# Worked Example: A Nanobody on the Acidic Helix of HxsD

At the centre of this binding site is an aspartate on a helix of the target, touched by four separate binder residues. Two more aspartates share its helix, so the surface is strongly acidic, yet leucines lie between them. A binder here must satisfy negative charge and greasy surface side by side.

The target is the His-Xaa-Ser system protein HxsD from *Mucilaginibacter* sp. OK283, possibly a single domain of it. The binder is a nanobody, which meets the target through three loops, CDR1, CDR2 and CDR3. All structures here are modelled, and whether a substitution strengthens, weakens or preserves binding is likewise judged by computation, not measured.

Target sequence: MNKEEKIYELSGIVLRYLTKKITENLRRLYMDVDFQENNIILTAYFETEPSCIELDLLDDIVTNSMVAIADFSVEARVKLFEDFRYDEKHDDLIFAFFDETEYDYDL

Starting nanobody: QVQLVETGGGLVQAGGSLRLSCAASGSISDILAMGWFRQAPGKEREFVATILWKSGRTYYADSVKGRFTISRDNGKNMVYLQMHSLKPEDTAIYYCAAGKYLGKLTERTADYWGQGTQVTVSS

Co-folded model of the target and the binder:
Amino acid sequence: MNKEEKIYELSGIVLRYLTKKITENLRRLYMDVDFQENNIILTAYFETEPSCIELDLLDDIVTNSMVAIADFSVEARVKLFEDFRYDEKHDDLIFAFFDETEYDYDL
Amino acid sequence: QVQLVETGGGLVQAGGSLRLSCAASGSISDILAMGWFRQAPGKEREFVATILWKSGRTYYADSVKGRFTISRDNGKNMVYLQMHSLKPEDTAIYYCAAGKYLGKLTERTADYWGQGTQVTVSS
């Protein structure tokens, strides 16, 4: 299995654990895989500083994903969406809240 | 720049109790997890406990569940490890650790370490 196919497999597993874990404050969730260290970093961008509940919901995604992905460690970074740049490179976009300002009406 | 200073180590008889403290200072606003690791002579350093700094959620190694309790003091930037029912195999240097990633601490995600405090459990 090549790296791209492995990334798809891992993304599909993480996706299963978003159920009931998303609030309107979560704008984006990215996944990046370090195949040298067998490590997955989930980067969560929040609109405003996340609450304790929202941090625990994100930790649920991390913990449940790590149990399901036996060969990888999983952890998360927490950021504010005001610091997000659209030219960032990530292995996959797991979740994005709809943003009408990004919508291309001409397509 | 985060500094971690452990206190409270010492000699205790098997079955006894001990409370470790870790004081955090410096640029701590980015810290998301704190916890404890330990290293016995001739062994690799092993995970003991994590507390998620903001929410207070905890994780424990199986070997210490039910005997050890990690806690924090929000106002003093302190983390504690309350140890009960101590066994000779708990003898180790105990290290406080802190990290900027959310989740259970690992050697890789522990960005900051204290110098360690010795716990010796005599039979």
């Amino acid at each position: 299995m090549n790296k791209e196919e492995k990334i798809y497999e891992l993304s599909g597993i993480v996706l299963r654990y978003l159920t009931k874990k998303i609030t309107e404050n979560l704008r984006r969730l990215y996944m990046d895989v370090d195949f040298q260290e067998n490590n997955i970093i989930l980067t969560a961008y929040f609109e405003t500083e996340p609450s304790c509940i929202e941090l625990d919901l994100l930790d649920d995604i991390v913990t449940n994903s790590m149990v399901a992905i036996a060969d990888f460690s999983v952890e998360a970074r927490v950021k504010l969406f005001e610091d997000f740049r659209y030219d960032e490179k990530h292995d996959d976009l797991i979740f994005a809240f709809f943003d009408e300002t990004e919508y291309d009406y001409d397509l | 720049q985060v500094q971690l200073v452990e206190t409270g180590g010492g000699l205790v008889q098997a079955g006894g109790s001990l409370r470790l403290s870790c004081a955090a200072s410096g640029s701590i606003s980015d810290i998301l997890a704190m916890g404890w690791f330990r290293q016995a002579p001739g062994k690799e350093r092993e995970f003991v406990a994590t507390i998620l700094w903001k929410s207070g959620r905890t994780y424990y190694a199986d070997s210490v569940k039910g005997r050890f309790t990690i806690s924090r003091d929000n106002g003093k930037n302190m983390v504690y490890l309350q140890m009960h029912s101590l066994k000779p195999e708990d003898t180790a240097i105990y290290y406080c650790a802190a990290g900027k990633y959310l989740g259970k601490l690992t050697e890789r995600t522990a960005d900051y370490w204290g110098q360690g405090t010795q716990v010796t459990v005599s039979s």

Residues are numbered sequentially along each chain. The central aspartate is Asp59, with Asp56 and Asp60 beside it and Leu55 and Leu58 between. Nearby strands supply Asn39, Ile41, Ser73, Glu75, Ala76, Arg77 and Val78. Each trial modifies the parent, the best-ranked design so far; the starting nanobody is the first parent.

## 1. Arg57 and Leu102

The first trial puts asparagine in place of Arg57 and threonine in place of Leu102. In CDR2, Arg57 forms salt bridges with target Asp56, Asp59 and Asp60, and its side chain hydrogen-bonds to the backbone of Asp56. In CDR3, Leu102 rests against Leu55, Leu58 and Asp59, while its backbone pairs with that of Ala76.

The pair is predicted to be severely damaging, and the parent stands. The model finds no reliable placement for the variant, so there are no new contacts to read. Asparagine has no charge to offer three aspartates, which may contribute, but the two effects cannot be separated.

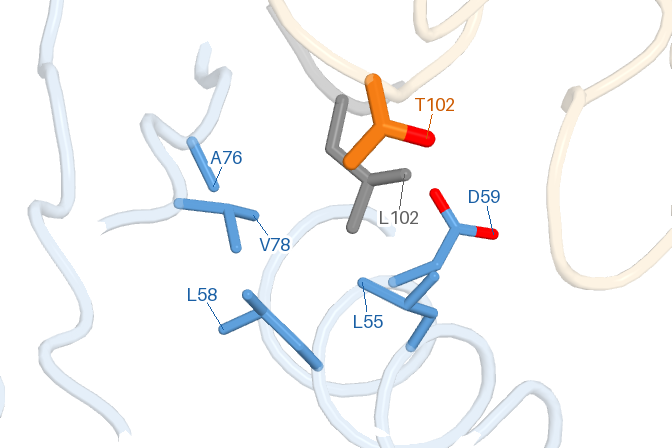
Threonine in place of Leu102, laid onto the parent's pose near target Leu55, Leu58, Asp59, Ala76 and Val78; the old side chain is gray, the new one orange and the target's residues blue. The close-ups each come from a single predicted structure, whose polar contacts are dashed; the description keeps to bonds found in a majority of the models.

## 2. Tyr101 and Thr109

Next come phenylalanine in place of Tyr101 and asparagine in place of Thr109, both in CDR3. Tyr101 lies against target Ile41, Glu75 and Arg77; Thr109 touches Glu75.

The pair is predicted to be tolerated, ranking level with the parent, which is kept. Phe101 maintains all three of its predecessor's contacts, and Asn109 adds a hydrogen bond to Glu75. Phenylalanine preserves the aromatic ring, which probably explains the unchanged packing.

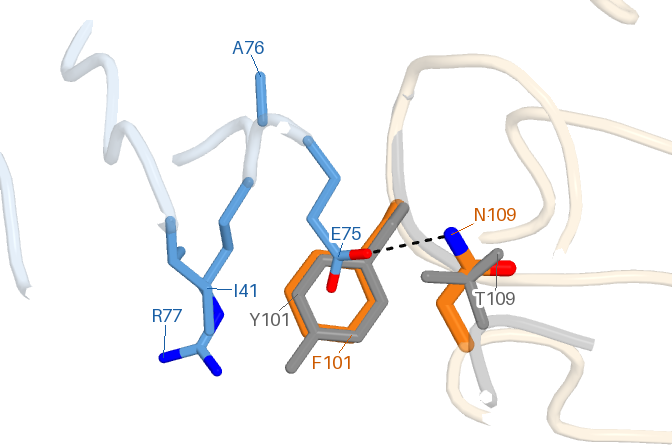
Phenylalanine in place of Tyr101 and asparagine in place of Thr109, near target Ile41, Glu75, Ala76 and Arg77.

## 3. Leu52 and Gly103

This trial places phenylalanine at Leu52 and arginine at Gly103. Leu52, in CDR2, sits against target Asp59. Gly103, in CDR3, makes only marginal contact with the same aspartate.

A large predicted loss follows, and neither substitution is carried forward. No trustworthy pose emerges. Arginine's charge should suit an acidic surface, so added bulk is the likelier problem, though at which position remains open.

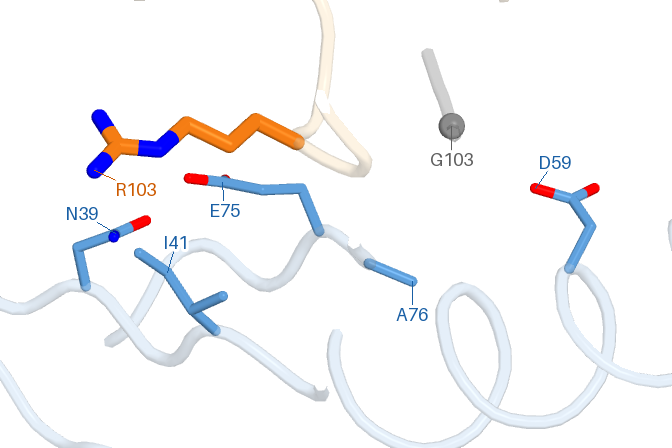
Arginine in place of Gly103, laid onto the parent's pose near target Asn39, Ile41, Asp59, Glu75 and Ala76.

## 4. Arg57 and Tyr101

Here tyrosine replaces Arg57, the residue that bridges the three aspartates, and aspartate replaces Tyr101, which lies against Ile41, Glu75 and Arg77.

The variant ranks far lower than the parent, which remains in place. Once more the model cannot settle the complex. Together the substitutions remove a positive charge and add a negative one, a poor exchange on an acidic surface, although their shares are unknown.

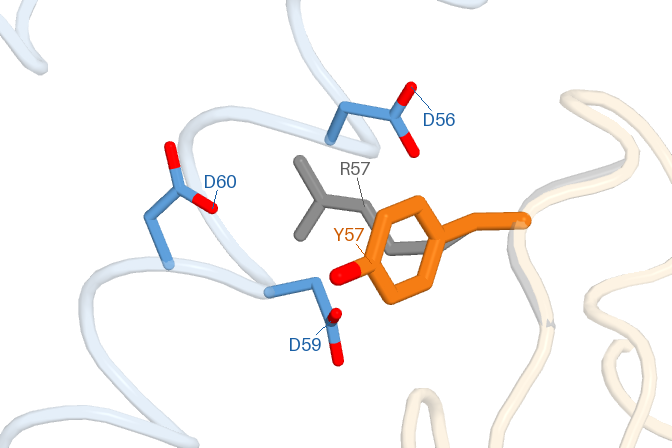
Tyrosine in place of Arg57, laid onto the parent's pose near target Asp56, Asp59 and Asp60.

## 5. Ser55

A single substitution puts threonine in place of Ser55 in CDR2. The serine touches target Cys52 and hydrogen-bonds to Asp56.

The modelled interaction gets weaker, and serine is retained. Thr55 keeps both interactions and also lies against Asp56, but Arg57 loses its hydrogen bond to the Asp56 backbone and Tyr59 its packing against Asp59. The extra methyl group may slightly disturb these neighbours.

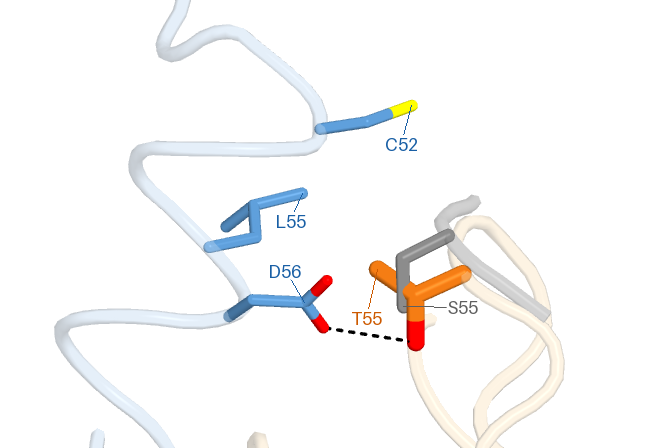
Threonine in place of Ser55, near target Cys52, Leu55 and Asp56.

## 6. Leu102

Asparagine now replaces Leu102 alone. The leucine's side chain covers Leu55, Leu58 and Asp59, beside its backbone pairing with Ala76.

This one substitution brings a large predicted loss, so Leu102 stays. The complex has no dependable pose. With nothing else altered, the loss belongs to this position: a polar side chain is probably a poor partner for the two target leucines.

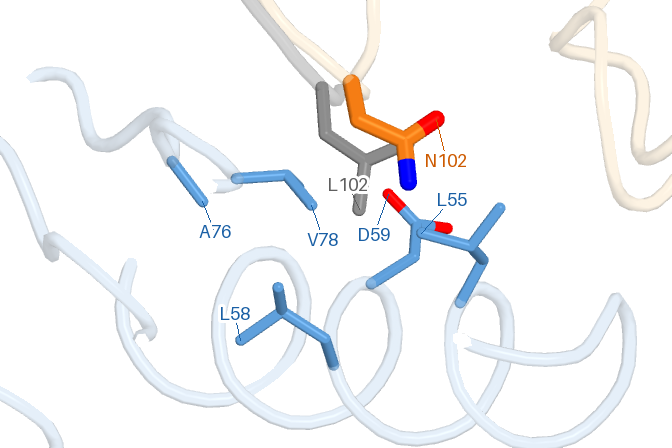
Asparagine in place of Leu102, laid onto the parent's pose near target Leu55, Leu58, Asp59, Ala76 and Val78.

## 7. Lys54 and Ser55

Valine takes the place of Lys54 and phenylalanine that of Ser55, neighbours in CDR2. Lys54 forms a salt bridge with target Glu49 and rests on Leu55; Ser55 contacts Cys52 and Asp56.

The double variant is predicted to be highly damaging, and the parent is unchanged. Its placement is too uncertain to interpret. Valine cannot pair with Glu49 and phenylalanine cannot hydrogen-bond through its side chain to Asp56, so lost polar partners are a plausible joint cause.

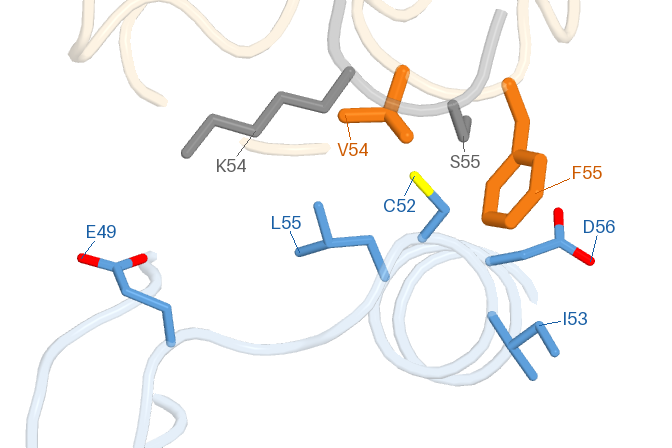
Valine in place of Lys54 and phenylalanine in place of Ser55, near target Glu49, Cys52, Ile53, Leu55 and Asp56.

## 8. Arg108

Histidine replaces Arg108 in CDR3. The arginine forms a salt bridge with target Glu75, hydrogen-bonds to Asn39 and Ser73, and packs against Asn39.

The variant ranks lower than the parent, and arginine is kept. His108 holds on to Asn39 and reaches Glu37, but the links to Ser73 and Glu75 disappear. Histidine is shorter and usually largely uncharged, which likely makes it a weaker partner for Glu75.

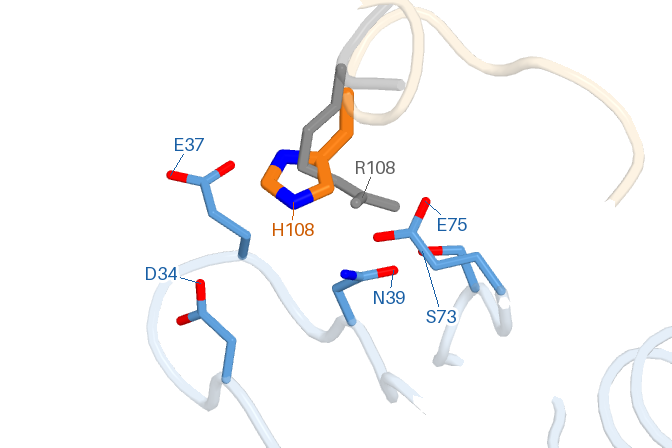
Histidine in place of Arg108, near target Asp34, Glu37, Asn39, Ser73 and Glu75.

## 9. Tyr59 and Leu102

Leucine replaces Tyr59 while tyrosine replaces Leu102. In CDR2, Tyr59 hydrogen-bonds to target Asp59 and Thr63 and lies against Asp59. Leu102 fills its usual place over Leu55, Leu58 and Asp59.

Another large predicted loss results, leaving the parent as it was. The model gives no firm arrangement. Leucine at 59 cannot supply the side-chain hydrogen bonds, and tyrosine at 102 is much bulkier; either could be responsible.

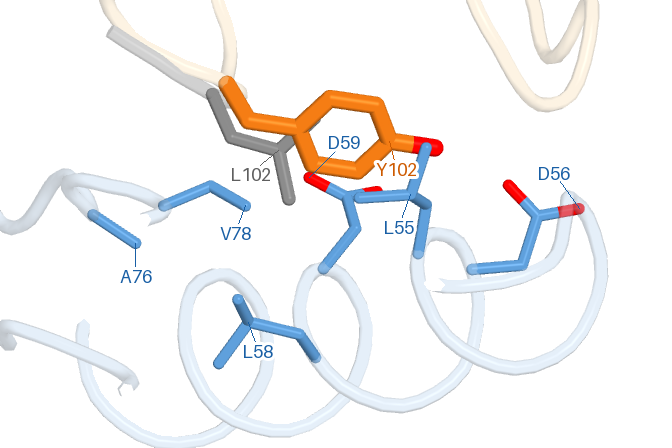
Tyrosine in place of Leu102, laid onto the parent's pose near target Leu55, Asp56, Leu58, Asp59, Ala76 and Val78.

## 10. Lys100 and Thr109

Glutamate replaces Lys100, and asparagine returns in place of Thr109. Lys100, in CDR3, has no lasting target contact; Thr109 rests against Glu75.

The pair brings a predicted gain, and both substitutions enter the parent. Asn109 again adds a hydrogen bond to Glu75, consistent with its polar side chain. Glu100 has no steady contact, so the contacts do not show what it contributes.

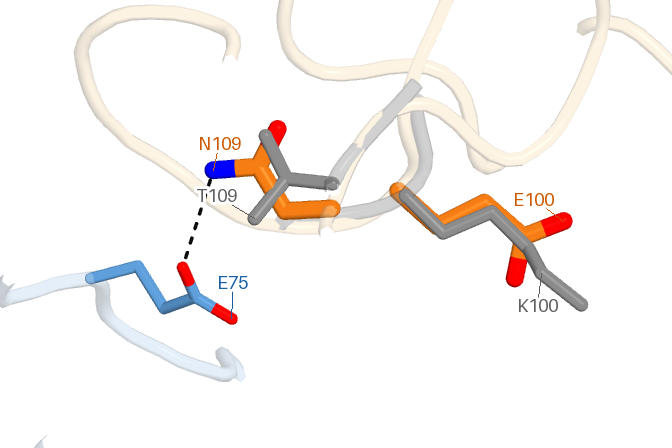
Asparagine in place of Thr109 and glutamate in place of Lys100, near target Glu75.

## 11. Leu32

Tyrosine replaces Leu32 in CDR1, where the leucine lies against target Val78.

The substitution is predicted to be advantageous and is carried forward. Tyr32 keeps Val78 and extends to Leu55, while Ser55 of the binder now touches Cys52. The larger aromatic side chain probably covers more of the greasy surface.

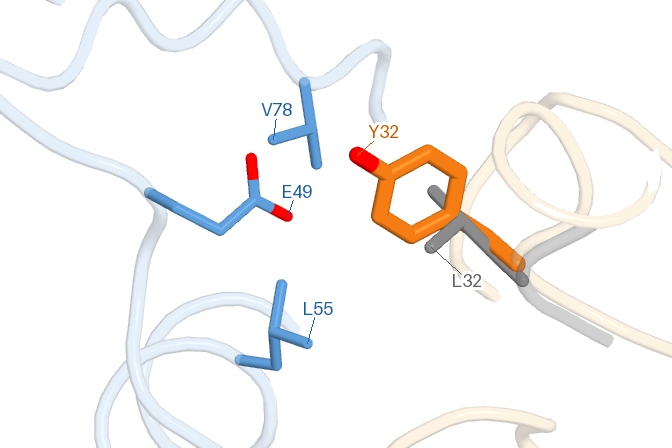
Tyrosine in place of Leu32, near target Glu49, Leu55 and Val78.

## 12. Ile28 and Ser55

Leucine replaces Ile28 in CDR1, and threonine is tried again at Ser55. Ile28 has no steady target contact; Ser55 touches Cys52 and hydrogen-bonds to Asp56.

The modelled interaction gets stronger, and both substitutions join the parent. Thr55 keeps its predecessor's contacts and adds Leu55 and Asp56, while Arg108 gains a hydrogen bond to Ser73. Threonine's methyl group may help it cover Leu55. Threonine alone fared worse in the earlier parent, so its value may depend on context or on Leu28; the contacts do not decide.

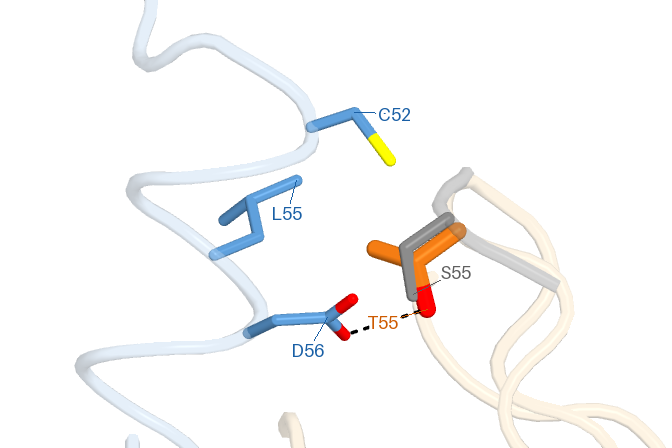
Threonine in place of Ser55, near target Cys52, Leu55 and Asp56.

## 13. Tyr101 and Leu102

Histidine replaces Tyr101 and tryptophan replaces Leu102. In the current parent, Tyr101 contacts Ile41, Glu75, Ala76 and Arg77, with a hydrogen bond to Arg77. Leu102 covers Leu55, Leu58, Asp59 and Ala76, and keeps its backbone pairing.

The pair ranks far lower, and the parent keeps both original residues. No credible pose is found. Tryptophan is greasy but much larger than leucine, so crowding is possible, with histidine's part unresolved.

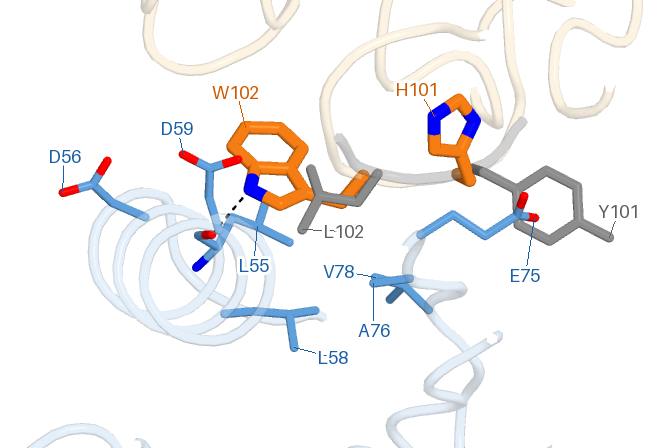
Tryptophan in place of Leu102 and histidine in place of Tyr101, near target Leu55, Asp56, Leu58, Asp59, Glu75, Ala76 and Val78.

## 14. Leu52 and Asn109

Tyrosine replaces Leu52, which sits against target Asp59, and threonine replaces Asn109, which packs against and hydrogen-bonds to Glu75.

The result is a large predicted loss; neither substitution is kept. The complex again lacks a reliable pose. Threonine at 109 was present in the starting design, so the bulk of Tyr52 is the stronger suspect, though not an isolated one.

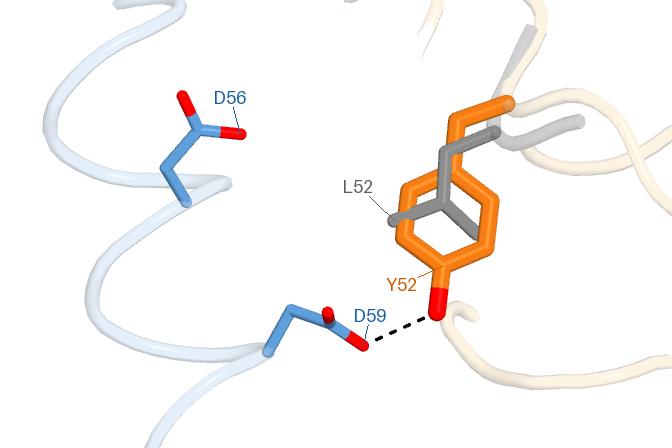
Tyrosine in place of Leu52, near target Asp56 and Asp59.

## 15. Tyr32 and Leu102

Valine replaces Tyr32, which lies against target Leu55 and Val78, and lysine replaces Leu102, which covers Leu55, Leu58, Asp59 and Ala76.

The combination is predicted to be extremely damaging, so the parent persists. The model offers no settled interface. Lysine puts a charge where leucine met greasy side chains, a likely burden, but valine's smaller size may also matter.

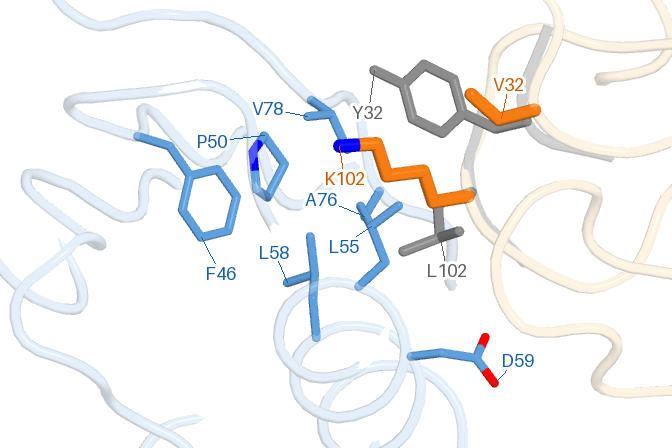
Lysine in place of Leu102 and valine in place of Tyr32, laid onto the parent's pose near target Phe46, Pro50, Leu55, Leu58, Asp59, Ala76 and Val78.

## 16. Lys54

Tyrosine replaces Lys54 alone. The lysine pairs with target Glu49 and rests on Leu55.

The variant ranks far lower, and lysine is retained. Tyr54 still touches Leu55, Arg57 now packs against Asp59, and Glu100 forms a salt bridge with Arg77. Against this, the Glu49 salt bridge is gone, Thr55 loses Cys52 and its hydrogen bond to Asp56, and Arg57 loses the Asp56 backbone. An uncharged tyrosine cannot replace lysine's attraction to Glu49, a probable part of the loss.

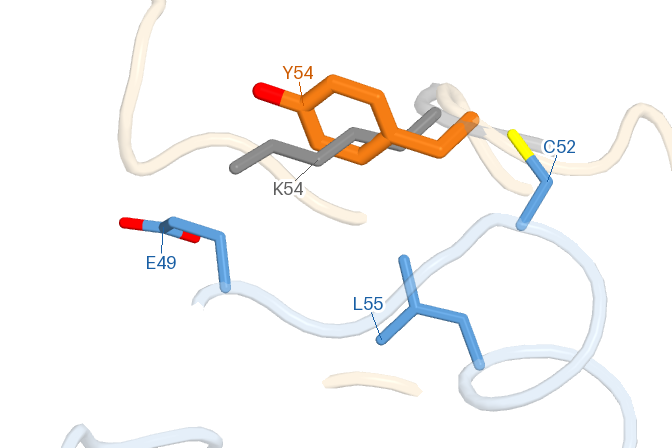
Tyrosine in place of Lys54, near target Glu49, Cys52 and Leu55.

## The Final Design

The best-ranked design carries Leu28, Tyr32, Thr55, Glu100 and Asn109, and is predicted to bind far better than the starting nanobody.

Final nanobody: QVQLVETGGGLVQAGGSLRLSCAASGSLSDIYAMGWFRQAPGKEREFVATILWKTGRTYYADSVKGRFTISRDNGKNMVYLQMHSLKPEDTAIYYCAAGEYLGKLTERNADYWGQGTQVTVSS

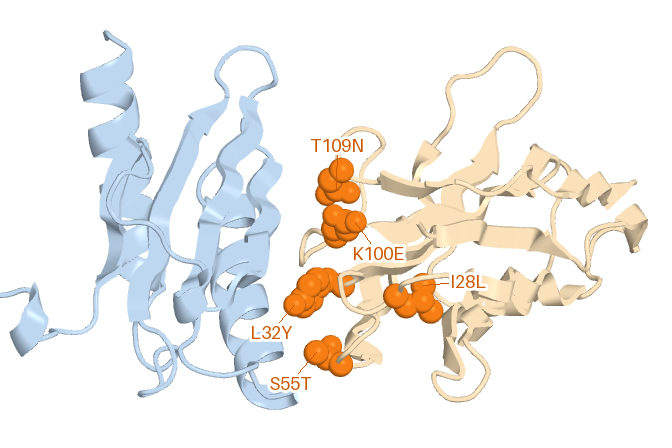
The whole final complex, with the target pale blue, the binder pale orange and the side chains that differ from the start shown as orange spheres.

## What This Target Wants from a Binder

The predictions favor a greasy centre ringed by well-placed charge. Position 102 calls for leucine: asparagine alone is heavily penalized, and threonine, tyrosine, tryptophan and lysine all fail in company. Position 32 favors a broad aromatic, tyrosine, over Leu55 and Val78.

Around that centre, positive charge matters. Lys54 faces Glu49, and tyrosine there is costly even by itself. Arg108 answers Glu75 better than histidine does. Arg57 faces three aspartates, and both variants lacking it collapse, though each carried a second substitution.

Other positions call for more caution. Tyr101 seems to accept phenylalanine, whereas aspartate and histidine appear only in failed pairs. Asparagine at 109 gains a hydrogen bond to Glu75 and appears in one neutral and one favorable pair. Threonine at 55 depends on context. Tyr59 is best kept for its hydrogen bonds, and Leu52 and Gly103 are best left small, though no trial isolates any of the three. The benefits of Leu28 and Glu100 remain unexplained by contacts.

Above all, the predictions advise against polar or oversized side chains at 102, and against giving up the positive charges that face the target's acids.